# Fitting an antibody to a cold shock domain

The site on this bacterial cold shock domain-containing protein poses a mixed chemical problem. Its strands expose phenylalanine rings among charged side chains, so a binder must accommodate both oily surface and groups that are costly to strip of water.

Target sequence: MAEGTIKRLTDKGFGFIDTGRGEDMFFHMSNIEGARFEDLREGQRVSFEAGEGPKGPRAENVRPL

Starting antibody Fv: VH: QVQLVQSGAEVKKPGSSVKVSCKASGDLSGIRTYSWVRQAPGQGLEWMGGILEEYDITNYAPKFQDTVTITADKSTNTVYMEMRSLRSEDTAVYYCASTRLRASSIGKFDPWGQGTLVTVSS VL: QSALTQPASVSGSPGQSITISCTGTSSFDITNKPVSWYQQHPGKAPKLMIFDDSKRPSGVSNRFSGSKSGNTASLTISGLQVEDEADYYCSSADEKTGIVVFGGGTKLTVL

Predicted starting complex, target first:
């Protein structure tokens, strides 16, 4: 379980989390729990799990804090 | 490093379609977008659209939204641009370009493919 | 009409510095959007020279620098060399919509 701050949201259903540790973490709206993508805001704190994808890590189980 | 190799030049008649390929190789780690940019003879660069390859999320410039389809084949790391209803003014060099997507990297095109000349004439 | 405005041409002598401007239009304001610059020699694909307003990719000479003030970005080439003669394009993107635009291009002549 990691925490970060939403740095960027797009109108195509994906965004990026500033983890404070290197590169921003990509997330897709299908990996959000406890909220809708349209209710998220840049600057909002979230919890997430670093998952694996074919091209490397991305955030899963993204939850507003 | 990423390399992008495009399919060869094409000659097409007005009203037909063309499908140009762009094969990516090298270190393809990260979430990537691929864009298509065209350049008519003696003219500037024009962004046509792009695809977030892993999720098949496409985005098009309004001018091309009704005539261009961008797709990806993940198993071959190949992106395609198909343009329908070709006109002579669609004669151009068509480039693909890649971006490793991060919060601040949208529109950072590096590398570019070598370009594909599409000539539309009767 | 391009979404970003660039001068059609600029010129300079070897050893001098030149600056190419790129100004957002009513259809595309660049104040809070990233700007990139590309160099294109005849018959070649564009090459990324500057991204995120002022950053250089590995392998690009520090003679190339970028900046942005308000709605105008600038590419400055110091120590001008004959091989710098090329077309230069600015580009920007709306990070929310993913739409990308280019300026009309500037032909740099080294006299």
């Amino acid at each position: 379980m990691a925490e970060g701050t939403i740095k960027r949201l797009t109108d195509k259903g994906f965004g990026f989390i500033d983890t404070g540790r290197g590169e921003d973490m990509f997330f897709h709206m299908s990996n959000i729990e406890g909220a809708r993508f349209e209710d998220l805001r840049e600057g909002q704190r979230v919890s997430f799990e670093a998952g694996e994808g074919p091209k490397g890590p991305r955030a899963e189980n993204v939850r507003p804090l | 490093q990423v390399q992008l190799v495009q399919s060869g030049a094409e000659v097409k008649k007005p009203g037909s379609s063309v499908k140009v390929s762009c094969k990516a190789s090298g270190d393809l780690s990260g979430i990537r977008t691929y864009s298509w940019v065209r350049q008519a003879p003696g003219q500037g660069l024009e962004w046509m659209g792009g695809i977030l390859e892993e999720y098949d999320i496409t985005n098009y410039a309004p001018k091309f939204q009704d005539t261009v389809t961008i797709t990806a084949d993940k198993s071959t790391n190949t992106v395609y641009m198909e343009m329908r209803s070709l006109r002579s003014e669609d004669t151009a060099v068509y480039y693909c370009a890649s971006t490793r997507l991060r919060a601040s990297s949208i529109g950072k095109f590096d590398p570019w493919g070598q370009g594909t000349l599409v000539t539309v004439s009767s | 009409q391009s979404a970003l405005t660039q001068p059609a041409s600029v010129s300079g002598s070897p050893g001098q510095s030149i600056t190419i401007s790129c100004t957002g239009t009513s259809s595309f304001d660049i104040t809070n959007k990233p700007v990139s610059w590309y160099q294109q020699h005849p018959g070649k694909a564009p090459k990324l020279m500057i991204f995120d307003d002022s950053k250089r990719p590995s392998g690009v000479s520090n003679r190339f620098s970028g900046s942005k003030s308000g709605n105008t970005a600038s590419l400055t080439i110091s120590g001008l060399q004959v091989e710098d003669e090329a077309d230069y394009y600015c580009s920007s993107a709306d990070e929310k919509t993913g739409i990308v635009v280019f300026g009309g291009g500037t032909k740099l002549t080294v006299l």

Numbering runs sequentially along each chain. All structures and outcomes here are computed predictions; no binding has been measured. Each step changes the template, meaning the best design so far, and is compared with it.

## Step 1: Asparagine in place of light-chain Glu95

Asparagine in place of Glu95 leaves the ranking about level. Glutamate forms a salt bridge with target Arg8, whereas asparagine only rests against it, suggesting that the charge is dispensable. The template stays.

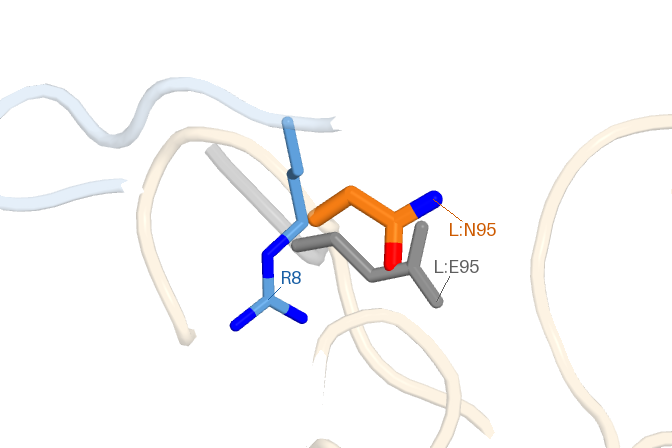
Light-chain Glu95 (old, gray) and asparagine (new, orange) appear beside target Arg8 (blue). The close-ups each come from a single predicted structure, whose polar contacts are dashed; the discussion ignores those that don't recur across predictions.

## Step 2: Histidine and proline in place of heavy-chain Leu28 and Ile31

These changes in the first heavy-chain loop are predicted to destabilize the complex. Histidine engages target Lys55 more fully than leucine does, and proline retains isoleucine's contact with target Phe26. The contacts do not explain the decline, and both changes are dropped.

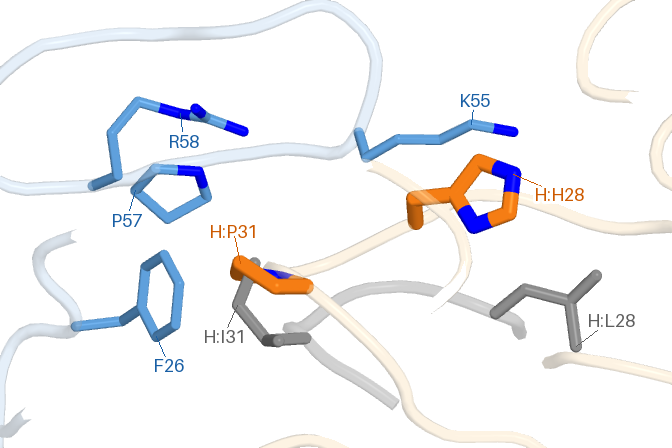
Heavy-chain His28 and Pro31 replace leucine and isoleucine near target Phe26, Lys55, Pro57 and Arg58.

## Step 3: Asparagine in place of heavy-chain Tyr55

With asparagine here, the design ranks far lower. Tyrosine, in the second heavy-chain loop, lies against target Phe26 and His28 and hydrogen-bonds to target Arg58. Losing the ring is a plausible cause, but the variant cannot be placed reliably, so its contacts are unknown.

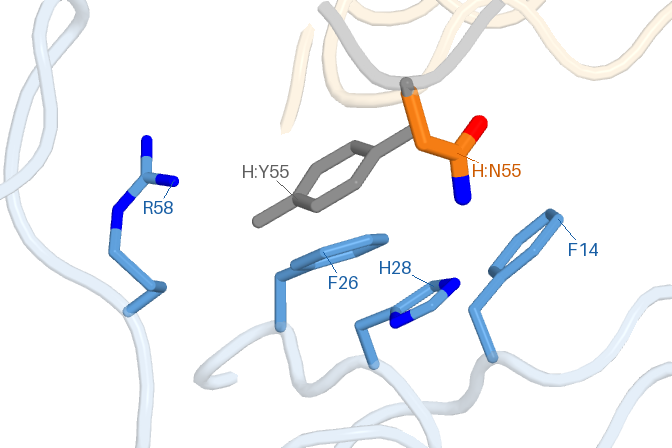
The variant with asparagine in place of heavy-chain Tyr55 is overlaid on the template's pose near target Phe14, Phe26, His28 and Arg58.

## Step 4: Glycine in place of heavy-chain Ser29

Glycine makes no appreciable difference to the ranking. Both residues merely graze target Lys55, so there seems little to lose. Serine stays.

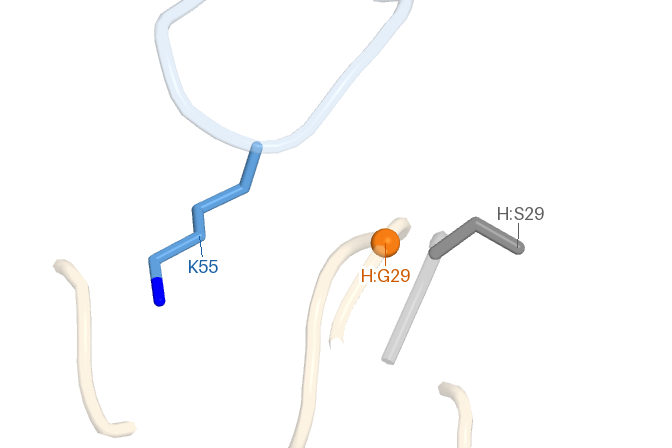
Glycine replaces heavy-chain Ser29 beside target Lys55.

## Step 5: Valine in place of heavy-chain Thr58, glycine in place of light-chain Thr97

This pair ranks alongside the template and is not kept. Both positions are peripheral: valine, like threonine, brushes target Lys12, while glycine keeps a faint contact with target Asp11 and loses one with Lys12.

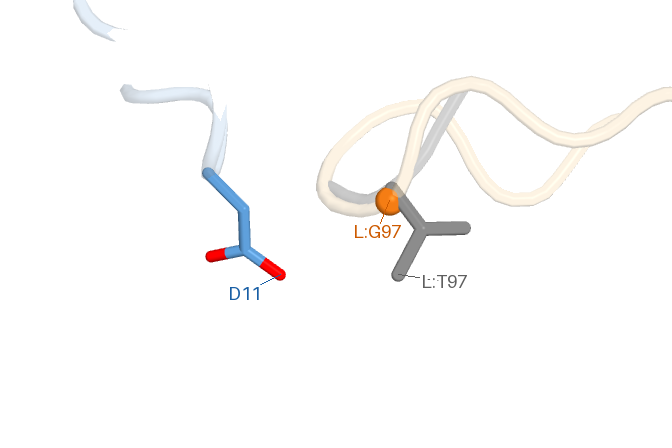
Glycine replaces light-chain Thr97 near target Asp11.

## Step 6: Tyrosine in place of heavy-chain Ser29

Tyrosine is predicted to stabilize the complex and enters the template. Where serine hardly reaches target Lys55, the ring lies along target Lys55, Gly56 and Pro57. Glycine's exposed backbone and proline's ring both suit an aromatic face, which probably accounts for the gain.

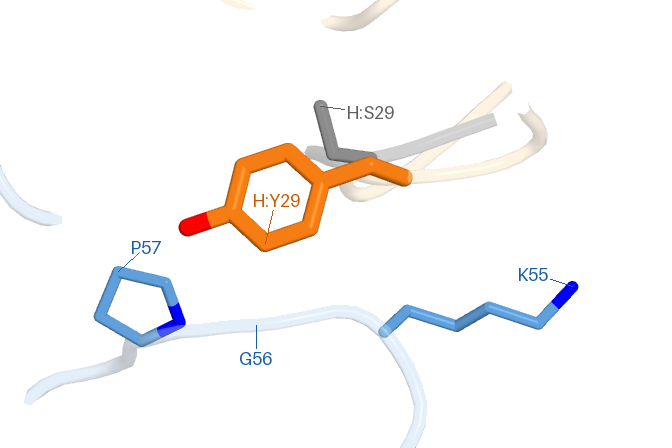
Tyrosine replaces heavy-chain Ser29 beside target Lys55, Gly56 and Pro57.

## Step 7: Aspartate and methionine in place of heavy-chain Glu53 and Ile106

The ranking holds steady with these changes, so the template stands. The shorter aspartate loses glutamate's salt bridge to target Lys55, while methionine reaches target Phe14 from a previously disengaged position. The effects may cancel, or both may be small.

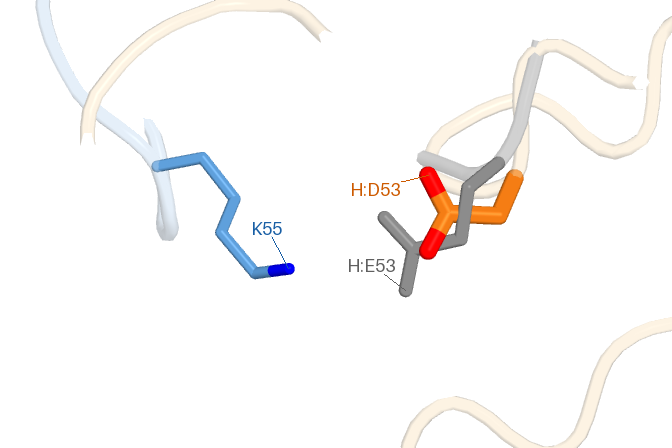
Aspartate replaces heavy-chain Glu53 near target Lys55.

## Step 8: Phenylalanine and isoleucine in place of heavy-chain Tyr55 and Leu101

Together these changes rank lower. Phenylalanine preserves the contacts with target Phe26 and His28 but has no hydroxyl to bond with Arg58. Isoleucine holds target Phe14 and Phe16 but gives up leucine's contact with Phe26. Either loss could be responsible.

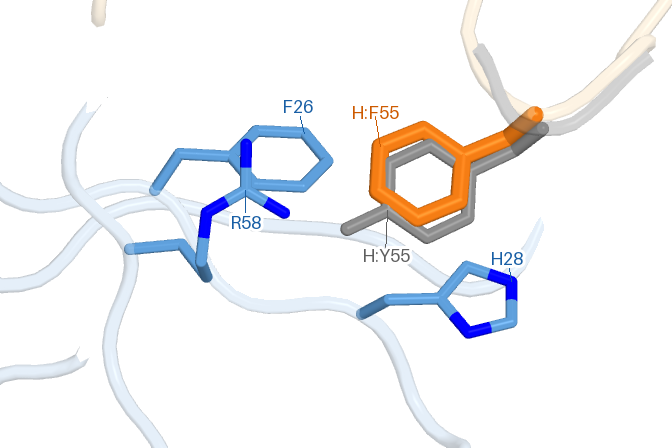
Phenylalanine replaces heavy-chain Tyr55 among target Phe26, His28 and Arg58.

## Step 9: Aspartate and glutamate in place of light-chain Glu95 and Gly98

Predicted stability is essentially unchanged, and neither change is adopted. The salt bridge to target Arg8 passes from position 95 to the new Glu98, which, unlike glycine, also meets target Thr10 and Phe14. Aspartate still touches Arg8 but sits near target Glu42, where repulsion may offset any gain.

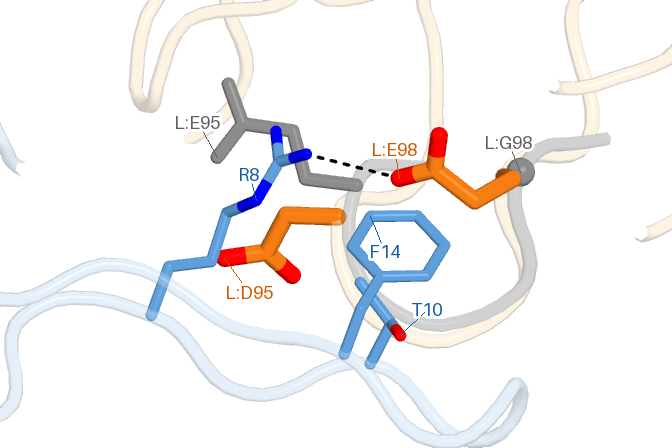
Light-chain Asp95 and Glu98 replace glutamate and glycine near target Arg8, Thr10 and Phe14.

## Step 10: Isoleucine in place of heavy-chain Tyr55

Isoleucine is predicted to destabilize the complex severely. It touches target His28 but loses Phe26 and the hydrogen bond to Arg58; heavy-chain Leu101 also parts from target Phe26. Hydrophobicity alone seems insufficient: the variants at this position point to a need for a flat ring, perhaps with its hydroxyl.

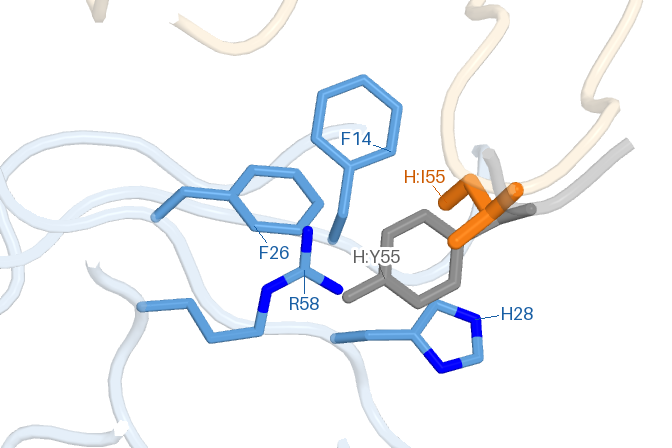
Isoleucine replaces heavy-chain Tyr55 near target Phe14, Phe26, His28 and Arg58.

## Step 11: Tryptophan in place of light-chain Glu95

The tryptophan variant ranks higher and becomes the template. It forfeits the salt bridge to target Arg8 but still lies against that residue and extends to target Thr10 and Phe16. This broader coverage apparently outweighs losses elsewhere, including the salt bridge between heavy-chain Arg100 and target Glu23.

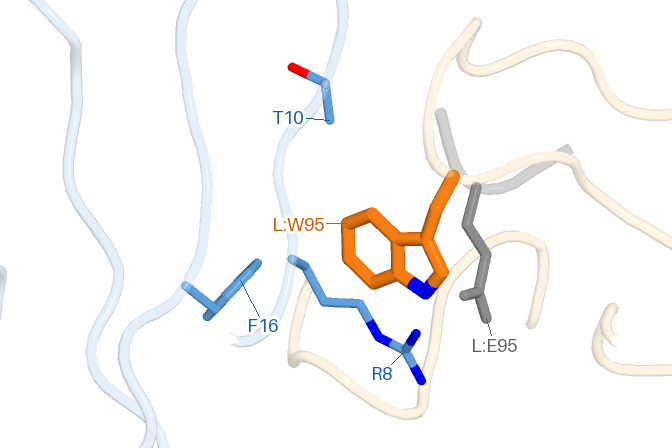
Tryptophan replaces light-chain Glu95 beside target Arg8, Thr10 and Phe16.

## Step 12: Tryptophan and tyrosine in place of heavy-chain Leu101 and Arg102

With these changes in the third heavy-chain loop, the design ranks much lower. Tryptophan touches target Phe14 and Phe16, as leucine does, while tyrosine trades arginine's salt bridge with target Asp24 for contact with Pro57. Heavy-chain Ala103 loses target Lys7 and Phe16, suggesting that the added bulk displaces the loop.

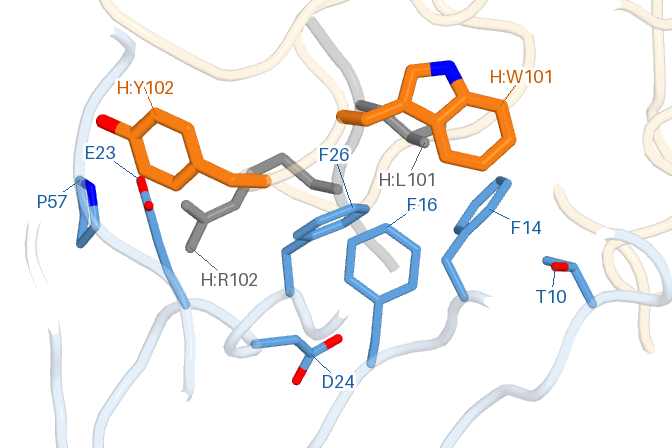
Heavy-chain Trp101 and Tyr102 replace leucine and arginine near target Phe14, Phe16, Asp24 and Pro57.

## Step 13: Serine and isoleucine in place of heavy-chain Leu52 and Ala103

A large destabilization is predicted for this pair. Leucine covers target Phe14 and Phe26, whereas serine makes no lasting contact. Isoleucine keeps alanine's neighbors but exchanges a backbone hydrogen bond to target Arg8 for simple packing. Uncovering the rings is a likely cost, although neither change is tested alone.

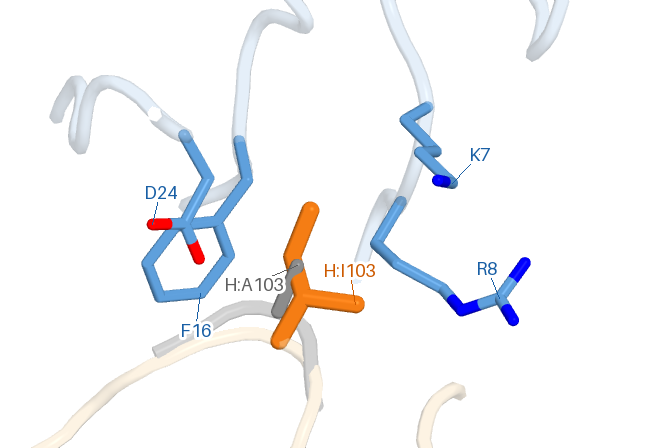
Isoleucine replaces heavy-chain Ala103 among target Lys7, Arg8, Phe16 and Asp24.

## Step 14: Arginine and lysine in place of heavy-chain Leu101 and Arg102

This variant ranks about even with the template, which stays. Arginine loses target Phe14 but retains Phe16, perhaps because its flexible hydrocarbon stem partly mimics leucine. Lysine touches target Asp24 without the former salt bridge, so that bridge appears inessential.

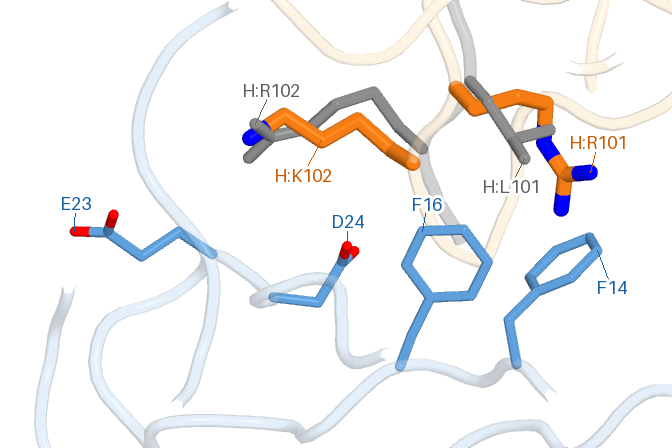
Heavy-chain Arg101 and Lys102 replace leucine and arginine near target Phe14, Phe16, Glu23 and Asp24.

## Step 15: Asparagine in place of heavy-chain Ser105, valine in place of light-chain Gly98

These changes are predicted to stabilize the complex, and both join the template. Valine reaches target Thr10, which glycine does not; asparagine, like serine, has no persistent target contact. Elsewhere, heavy-chain Asn59 gains a hydrogen bond to target Lys12, and light-chain Lys96 a salt bridge with target Asp11. The loops may settle more snugly, but the credit belongs to the pair.

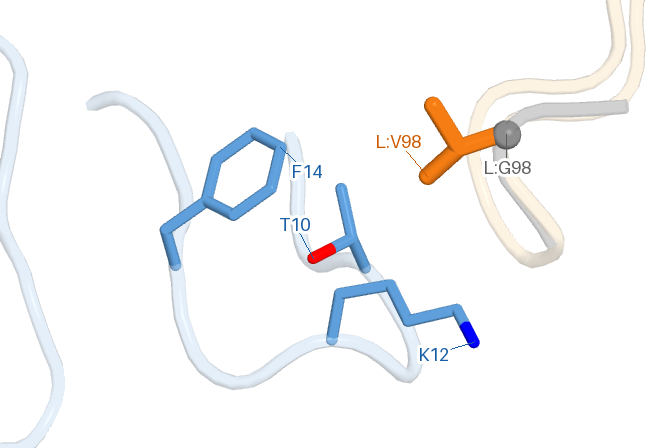
Valine replaces light-chain Gly98 near target Thr10, Lys12 and Phe14.

## Step 16: Leucine and asparagine in place of heavy-chain Tyr29 and Ala103

The resulting design ranks lower. Leucine only skims target Lys55, abandoning tyrosine's contacts with Gly56 and Pro57. Asparagine hydrogen-bonds to the backbone of target Asp24 but loses alanine's contacts with Lys7, Arg8 and Phe16. New contacts from heavy-chain Ser104 apparently fail to compensate.

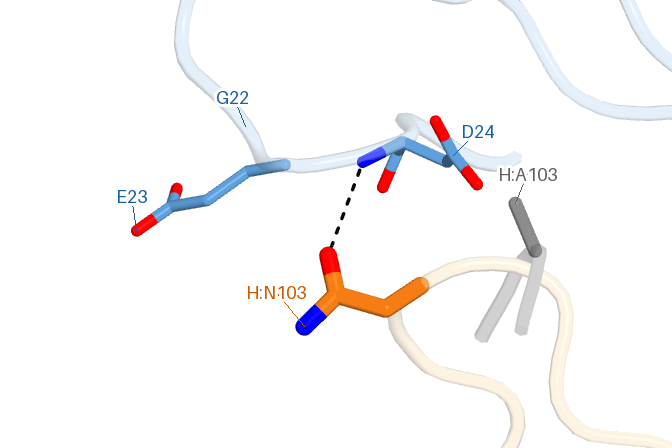
Asparagine replaces heavy-chain Ala103 near target Gly22, Glu23 and Asp24, with the old binder overlaid on the new pose.

## The resulting design and what the target favors

The best design comes from step 15 and ranks far higher than the start, with a confidently predicted interface. It carries heavy-chain Tyr29 and Asn105 and light-chain Trp95 and Val98.

Final sequence: VH: QVQLVQSGAEVKKPGSSVKVSCKASGDLYGIRTYSWVRQAPGQGLEWMGGILEEYDITNYAPKFQDTVTITADKSTNTVYMEMRSLRSEDTAVYYCASTRLRASNIGKFDPWGQGTLVTVSS VL: QSALTQPASVSGSPGQSITISCTGTSSFDITNKPVSWYQQHPGKAPKLMIFDDSKRPSGVSNRFSGSKSGNTASLTISGLQVEDEADYYCSSADWKTVIVVFGGGTKLTVL

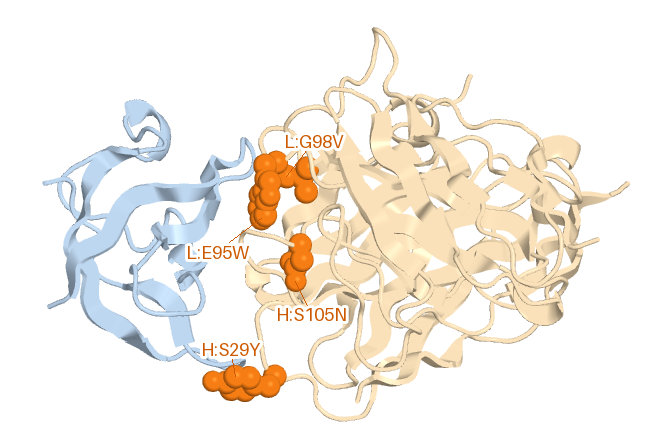
The final complex shows the target in pale blue and the binder in pale orange, with side chains that differ from the start as orange spheres.

The predictions favor nonpolar cover for target Phe14, Phe16 and Phe26, supplied by heavy-chain Ile31, Leu52, Leu101 and a compact Ala103. They also favor aromatic rings at particular places: heavy-chain Tyr55 against target Phe26 and His28, heavy-chain Tyr29 along target Lys55 to Pro57, and light-chain Trp95 across target Arg8, Thr10 and Phe16.

Around this core, heavy-chain Glu54 pairs with target Arg58 and light-chain Lys96 with target Asp11, although several other salt bridges seem expendable. The predictions argue against removing the ring at heavy-chain position 55 and, less certainly because the changes are paired, against a small polar residue at heavy-chain 52, larger residues at 103, or bulky aromatics at 101 and 102. Added size appears to pay where it reaches new target surface while leaving the core largely intact.